Target: DUF6673 family protein, from Anaerotignum: MAGIKINTGVIRLEVDCDGVKDEISFNPNDVIFMENIYRLMSELEKKKKAYEETEQKLNANTGIDENGIPVNMKERLSLISDICFYIKGQIDEVFGVGTSKKLFGNANTLEMFEQFFDGITPYIQSARESKLSQYKNSASRNVML
Binder, an antibody Fv, heavy chain then light chain, each numbered sequentially from its first residue: VH: QVQLQESGPGLVAPSQSLSITCTVSGFDLFFYGVNWVRQPPGKGLEWLGMISLVILTSYNSALKSRLSISKDNSKSQVFLKMNSLHTDDTARYYCARSQRTAAAYWGQGTTVTVSS VL: DIVLTQSPASLSASVGETVTITCRASGNVNNLLAWYQQKQGKSPQLLVYYASNLADGVPSRFSGSGSGTQYSLKINSLQPDDFGSYYCQHSLSGRTFGGGTKLEIK

Backbone model:
Amino acid sequence: MAGIKINTGVIRLEVDCDGVKDEISFNPNDVIFMENIYRLMSELEKKKKAYEETEQKLNANTGIDENGIPVNMKERLSLISDICFYIKGQIDEVFGVGTSKKLFGNANTLEMFEQFFDGITPYIQSARESKLSQYKNSASRNVML
Amino acid sequence: QVQLQESGPGLVAPSQSLSITCTVSGFDLFFYGVNWVRQPPGKGLEWLGMISLVILTSYNSALKSRLSISKDNSKSQVFLKMNSLHTDDTARYYCARSQRTAAAYWGQGTTVTVSS
Amino acid sequence: DIVLTQSPASLSASVGETVTITCRASGNVNNLLAWYQQKQGKSPQLLVYYASNLADGVPSRFSGSGSGTQYSLKINSLQPDDFGSYYCQHSLSGRTFGGGTKLEIK
């Protein structure tokens, strides 16, 4: 029986979290996925500003206890935990439920998110550059026509 | 074509503040972190800090009290501010785009001299 | 904070020789380590990322290796254009550089 092949542009990437290997997939050629990515980045930037304001308030309180530990240490750790929870939720919304577990396991560090986004953005940017190049070439020909 | 260009004051007096602007093109600041790095004359590279997409802006712990990094995505600009300048802050200042956690693309740098 | 110690601080070699520069970290950086080349008067250029991956356009005579706390950059068959300074940088926590290695002809 004859069949039809369709390639939508899904990318599959291996992820290695502390020696544990898994795979994620996404499609940067998918308009809805890219819309979700831009919305995610806008929401993260907005939320980052709020978190930076909280950090500034905590840093203004320089009190330490008799052991040299900041008196607001619990609040500082809670800020990091809140950031981690928020970003994991955003990743799962865009990439699918369970993605942040594959990427990070049970870890809660700020640097792991930087590692993820630095690793994935070339694939997203490469697809965007390809579309922009196609548009520029088409616009030039349309102008000539 | 990815490009970064630093623009700074050249000469600044001690105890004053330094402001440097990194203007970027060929990529979207939403997707990439930008590092600030300096190099005193005849010396090595010193990382100052990084502004990124998703985490709090980070700084070299030895300089953190004097540094502020910010950006304006709509202008494609990243800003470095350093307070309480000392002659030891004389250096070439670079901005560099992060990719796969490394600084993959660098500006030409701008020289700042701190002298009375 | 993780401190990177590069050795040697300076190195003299002839064209055609093979050299190795080392970078020792004060703690495990889990292969989040990069190597850069800087020629006099120029901006640094990325050579290696993730400890062993060559950046685009870097000749195959460069190679990075290592794991944990010990990393190396190897340059086979030195060319005249290879003389300059080399830096390692980790990206585990912060983005600090090693102290550099100056590679000179002869």

Every structure and every verdict on binding here comes from computation, and no experiment stands behind any of them.

Problem: Begin with the starting design as our working design. Heavy Q99, in the CDR-H3 loop, packs against P122 of the target. Does heavy Q99→R bring about stronger binding than the working design?

Solution: No, binding is predicted to weaken. The model cannot place R99 with confidence, so there are no new contacts to read. They leave the result unexplained: a neutral side chain has become a charged one, but where that charge goes is unclear. The working design stays.

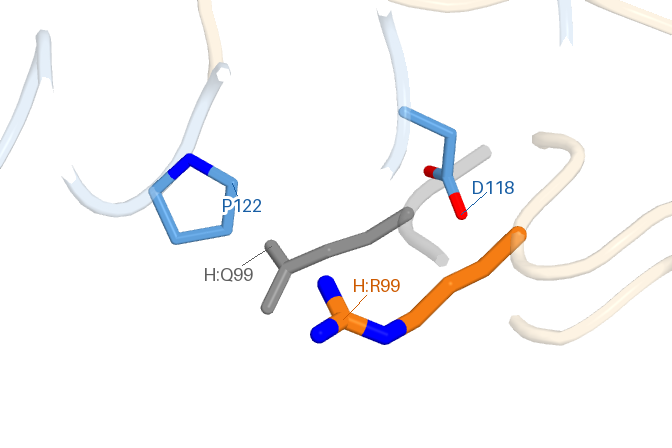
Close-up of heavy Q99→R, old side chain gray and new one orange, with target residues D118 and P122 in blue. Throughout, dashed lines are the polar contacts of just the one model drawn; a bond that most other predictions lack is treated as absent in the text.

Problem: Turn to the light chain. S91, in CDR-L3, has no steady contact with the target. Light S91→K: keep or toss, binding-wise?

Solution: Toss; the prediction is weaker binding. K91 has no dependable modelled position either. Perhaps a long, charged side chain is simply harder to accommodate here than a small serine, though no contact confirms it. The working design is unchanged.

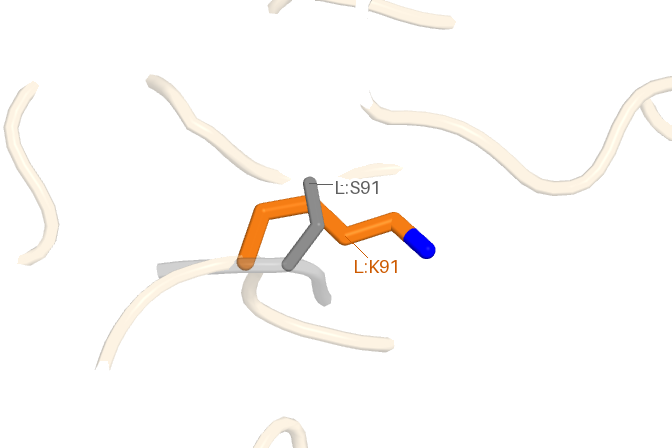
Close-up of light S91→K, with no target residue close enough to be drawn.

Problem: Two residues along the same loop, light S93 makes only a light contact with the target's E111. If light S93→G went into the binder, would the complex with the target be more or less stable?

Solution: Less stable, by prediction. The position of G93 is too uncertain to say what it touches. Glycine has no side-chain hydroxyl, so the loss of a small polar group beside an acidic residue may matter. We carry on with the same working design.

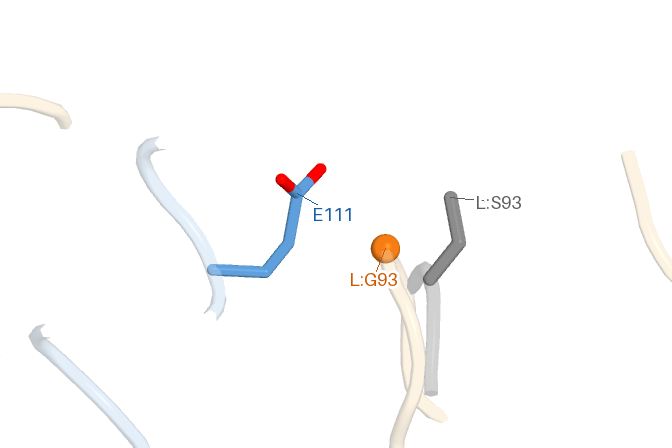
Close-up of light S93→G, with target residue E111.

Problem: Now two changes together, heavy T101→L + light L92→T. Heavy T101, in CDR-H3, packs on the target's Q115; light L92, in CDR-L3, grazes E111 and Q115. Where does this variant stand relative to the working design in binding the target?

Solution: Ahead of it, the model predicts. Heavy L101 now packs on target residues E114, Q115 and D118, and its backbone hydrogen-bonds to D118. Light T92 keeps the same slight contacts as before. Elsewhere, heavy T57 gains a hydrogen bond to K48, while light R95 loses its salt bridge with D118. Leucine's larger greasy surface probably helps, but the two changes arrived together and neither can claim the gain. Both are carried forward into the new working design.

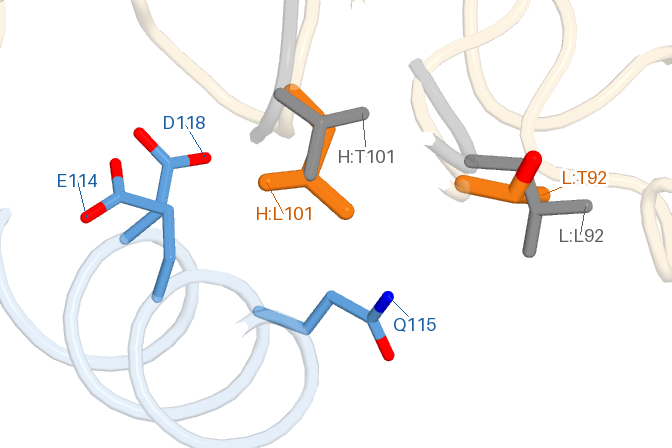
Close-up of heavy T101→L + light L92→T, with target residues E114, Q115 and D118.

Problem: Three changes this time: heavy Y32→L + heavy I55→N + light S91→P. Heavy Y32, in CDR-H1, packs on the target's T121 and Q125. Heavy I55, in CDR-H2, packs on Y51, I83 and I87. Light S91 lightly touches Q115. Does the trio bring about stronger binding than the working design?

Solution: No, binding is predicted to weaken greatly. None of the three new residues has a trustworthy position. A suspect is N55, a polar side chain where isoleucine had greasy neighbors, but the variant does not separate it from the other two. All three are dropped.

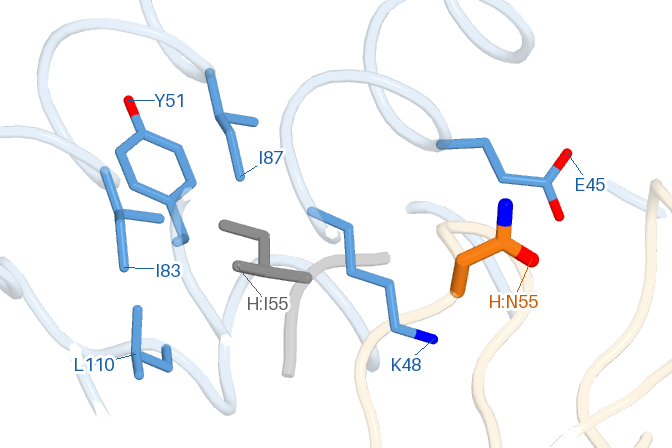
Close-up of heavy I55→N, laid onto the earlier design's pose, with target residues E45, K48, Y51, I83, I87 and L110.

Problem: Heavy S52 sits in CDR-H2 and hydrogen-bonds to the target's E114. Heavy S52→D: keep or toss?

Solution: Toss; the predicted loss is large. D52 cannot be placed confidently, so its contacts are unknown. The likely trouble is charge: aspartate is negative, and so is the glutamate that serine was facing. The working design keeps S52.

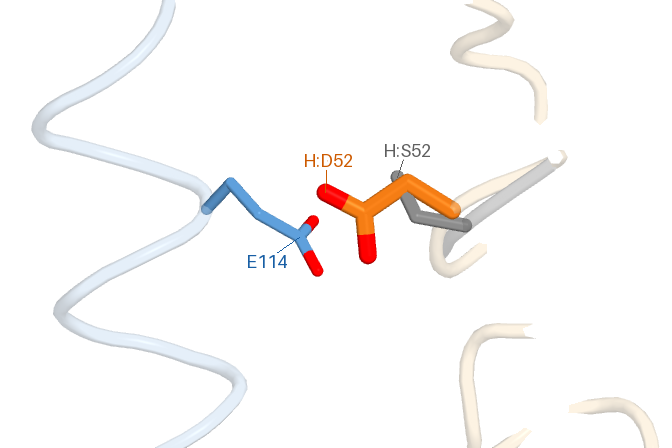
Close-up of heavy S52→D, laid onto the earlier design's pose, with target residue E114.

Problem: Same position, different chemistry. Heavy S52 still hydrogen-bonds to the target's E114. If heavy S52→L went into the binder, would the complex be more or less stable?

Solution: More stable, and by a large predicted margin. L52 packs on the target's F113 and E114, and the whole pose shifts. Heavy F30 and heavy L53 now reach L44, and heavy F31 reaches F117; in exchange, F31 gives up its backbone hydrogen bond to T121 and its packing on I124. A greasy side chain beside a phenylalanine probably repays the lost polar contact. L52 joins the working design.

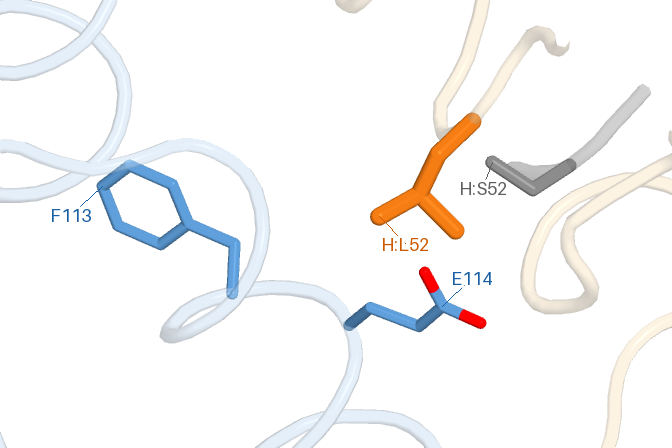
Close-up of heavy S52→L, with target residues F113 and E114.

Problem: In CDR-H3, heavy S98 also hydrogen-bonds to the target's E114. Where would the heavy S98→D variant stand relative to the working design?

Solution: Far behind it, according to the prediction. D98 has no pose we can rely on. As with D52, the simplest inference is repulsion, an acid introduced next to an acid. S98 stays.

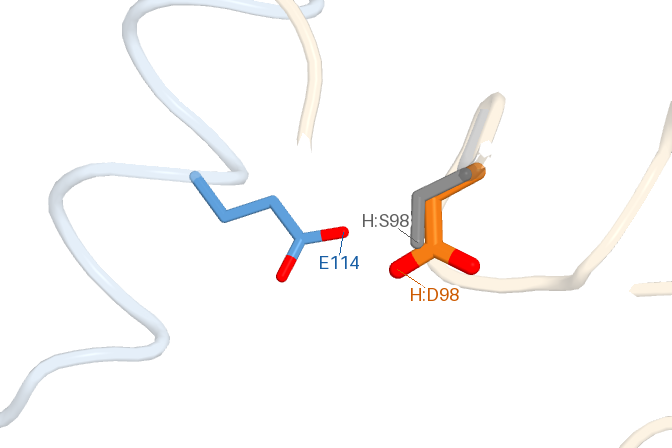
Close-up of heavy S98→D, laid onto the earlier design's pose, with target residue E114.

Problem: Heavy F27, in CDR-H1, is at the margin, with a faint contact to the target's Q125. Does heavy F27→A, which removes the whole ring, bring about stronger binding than the working design?

Solution: No; predicted binding is about the same. A27 keeps the same faint contact with Q125. Nearby, heavy F31 gains packing on L40 and heavy N73 loses a hydrogen bond to E45. A side chain that does so little at the interface can probably shrink at little cost. With no gain to bank, F27 remains.

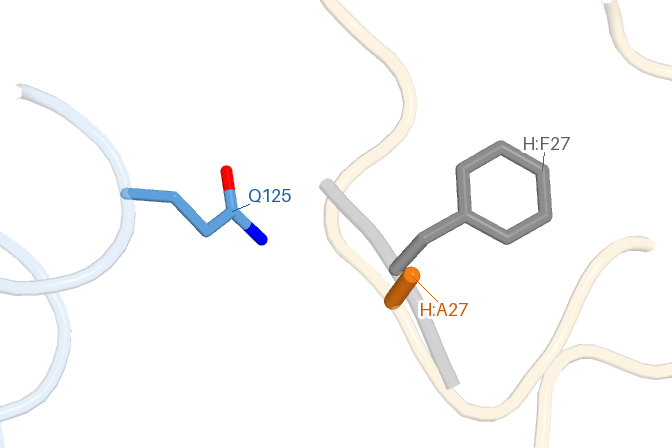
Close-up of heavy F27→A, with target residue Q125.

Problem: Heavy L53, in CDR-H2, packs on the target's L44 and F117. Heavy L53→F swaps one greasy side chain for a bulkier, aromatic one. Keep or toss?

Solution: Toss; binding is predicted to be far worse. F53 packs on M41 and F117 but loses L44, and the pose shifts. Heavy F30 and heavy V54 also lose L44, and heavy F31 leaves F117 for Y38, I124 and a backbone hydrogen bond to T121. The added bulk probably does not fit without disturbing its neighbors. L53 is retained.

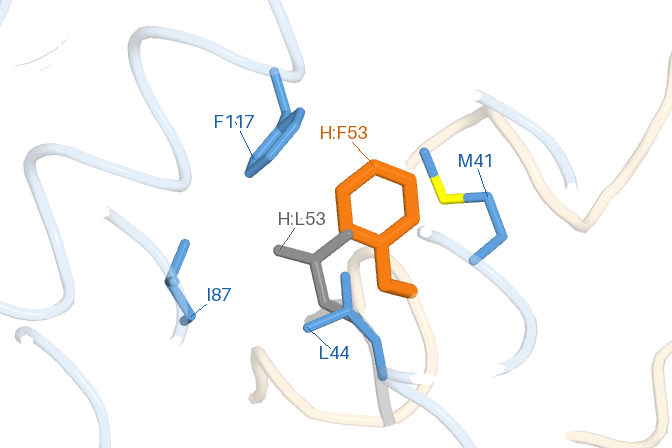
Close-up of heavy L53→F, with target residues M41, L44, I87 and F117.

Problem: Consider heavy F27→L + heavy Q99→R + light S91→G. In the working design, heavy F27 barely reaches the target's Q125, heavy Q99 barely reaches D118, and light S91 barely reaches E111. Would the complex be more or less stable?

Solution: More stable, the model predicts. R99 now forms a salt bridge with D118, while L27 and G91 keep the faint contacts of their predecessors. Heavy F31 gains L40; heavy N73 loses its hydrogen bond to E45, and heavy R100 its backbone hydrogen bond to D118. Opposite charges meeting at D118 are a plausible source of the gain, yet Q99→R alone was predicted to hurt the starting design, so background may matter and the credit stays shared. All three changes enter the working design.

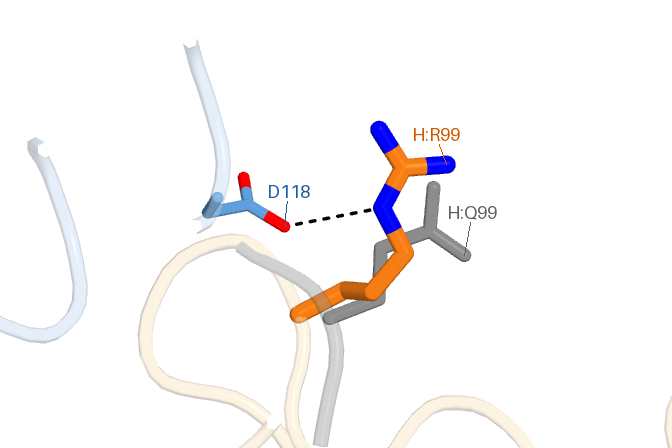
Close-up of heavy Q99→R, with target residue D118.

Problem: Next comes heavy V34→I + light T92→L. Heavy V34, in CDR-H1, has no steady contact with the target, and light T92 only brushes E111. Where does this variant stand relative to the working design?

Solution: Roughly level with it, by prediction. I34 still has no steady contact and L92 still only brushes E111. Small exchanges occur elsewhere: heavy N73 regains its hydrogen bond to E45, while heavy Y59 loses one to E55 and heavy L52 loses packing on L110. Neither altered side chain has much to do with the target, which probably explains the quiet result. The working design stands.

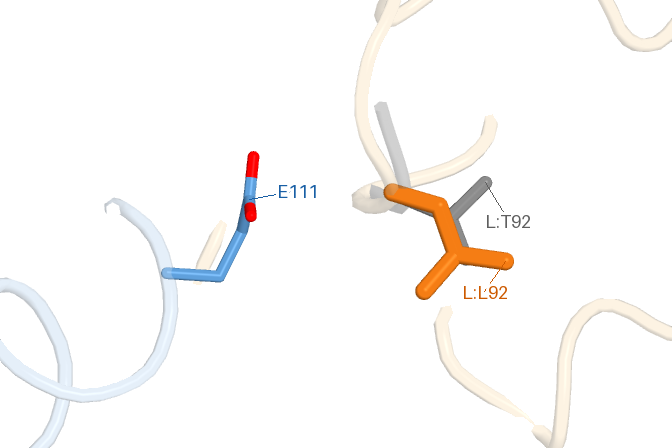
Close-up of light T92→L, with target residue E111.

Problem: Heavy V54, in CDR-H2, packs on the target's L44, E45 and K48; light G91 barely touches E111. Does heavy V54→F + light G91→L bring about stronger binding than the working design?

Solution: No, much weaker binding is predicted. F54 packs on E45 alone of those three, and L91 still barely touches E111. Heavy Y59 loses its contacts with E55, and heavy K64 its packing on N59. The larger ring may fit poorly where valine sat, but the light-chain change came with it, so the blame cannot be assigned. Both are dropped.

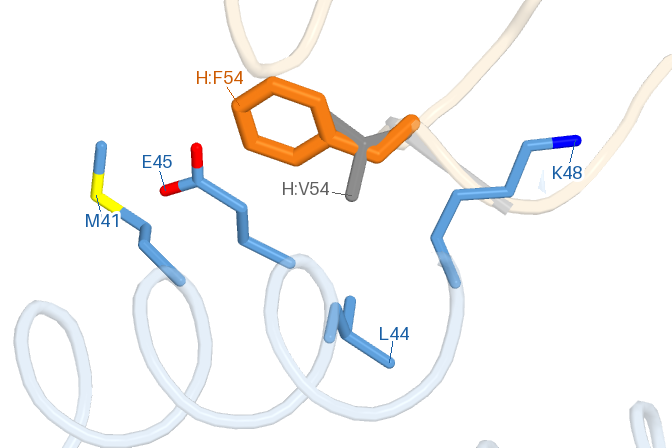
Close-up of heavy V54→F, with target residues M41, L44, E45 and K48.

Problem: Three larger aromatics: heavy F30→W + heavy M50→Y + heavy L52→W. Heavy F30, in CDR-H1, packs on the target's M41 and L44. In CDR-H2, heavy M50 packs on L110, and heavy L52 on L110, F113 and E114. Keep or toss?

Solution: Toss; the predicted loss is large. W30 packs on Y38, M41 and S42, Y50 packs on and hydrogen-bonds to E114, and W52 packs on E114 and F117. The pose shifts, and L44, L110 and F113 lose the contacts these positions gave them. So much added bulk probably crowds the interface, though which change does most harm is unknown. The working design is untouched.

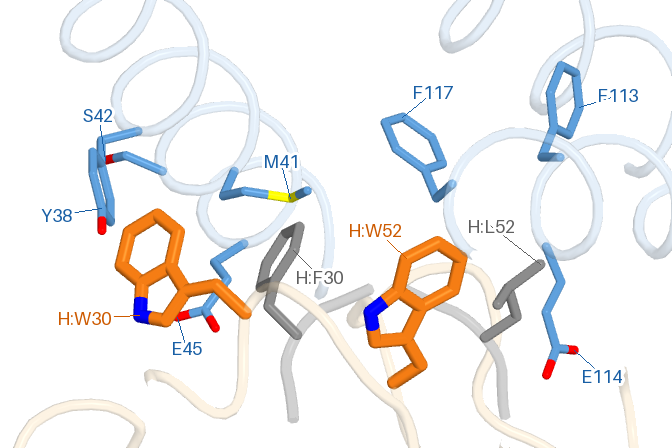
Close-up of heavy F30→W + heavy L52→W, with target residues Y38, M41, S42, E45, F113, E114 and F117.

Problem: Take light T92→L by itself, at a residue that only grazes the target's E111. Would the complex be more or less stable?

Solution: About equally stable, by prediction. L92 grazes E111 just as T92 did. With so slight a contact, polar or greasy probably makes little difference here. T92 stays.

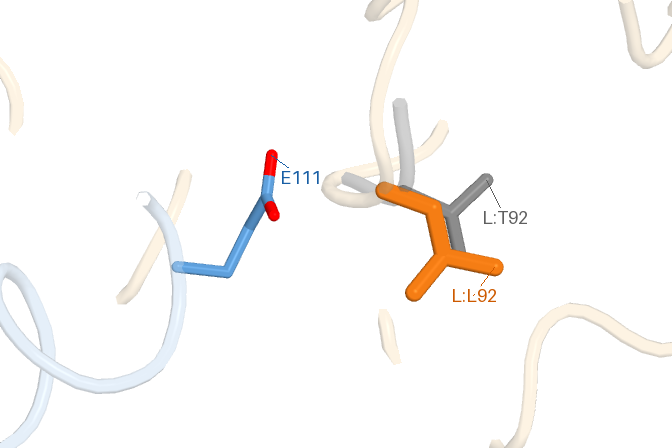
Close-up of light T92→L, with target residue E111.

The best design overall is therefore the working design that gained heavy F27→L + heavy Q99→R + light S91→G, on top of heavy S52→L and heavy T101→L + light L92→T. It is predicted to bind far better than the start.

Final design, heavy chain then light chain: VH: QVQLQESGPGLVAPSQSLSITCTVSGLDLFFYGVNWVRQPPGKGLEWLGMILLVILTSYNSALKSRLSISKDNSKSQVFLKMNSLHTDDTARYYCARSRRLAAAYWGQGTTVTVSS VL: DIVLTQSPASLSASVGETVTITCRASGNVNNLLAWYQQKQGKSPQLLVYYASNLADGVPSRFSGSGSGTQYSLKINSLQPDDFGSYYCQHGTSGRTFGGGTKLEIK

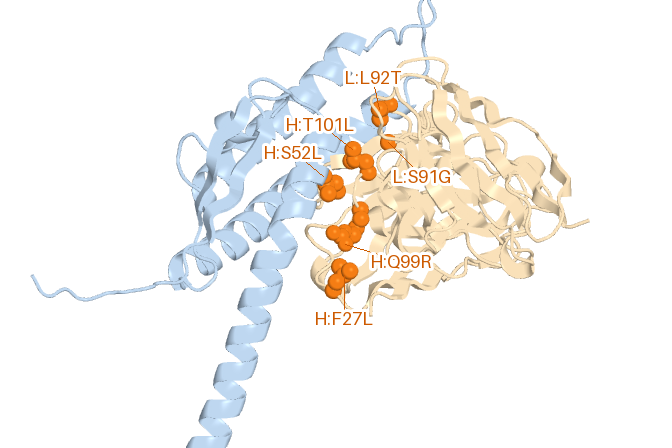
The whole final complex, target pale blue and binder pale orange, with the side chains that differ from the start as orange spheres.

Problem: What, then, does this target want from a binder?

Solution: The predictions favor a greasy heavy-chain surface with charged and polar contacts around it. Heavy F30, F31, L52, L53, V54, I55 and L56 meet target residues such as L40, M41, L44, I83, I87, L110, F113 and F117. Leucine is the clearest choice at 52, and at 53 it is favored over phenylalanine. Bulkier rings at 30, 52 and 54 appeared only in losing combinations, as did asparagine at 55, so caution there is sensible but unproven.

The target's acids, E111, E114 and D118, call for partners that are not acidic. Keep heavy S98, avoid aspartate at heavy 52 and 98, and keep light R95, which pairs with E111 and E114. Heavy R99 can pair with D118, but its benefit was seen only in company. Leucine at heavy 101 looks useful, and the indifference of light 92 to threonine or leucine in the later design hints that 101 did more of the work.

At light 91, small residues are the safer choice: lysine was predicted to hurt, and proline and leucine appeared only in losing combinations. Serine is favored over glycine at light 93. Heavy 27 and light 92 look tolerant, so expect little from them.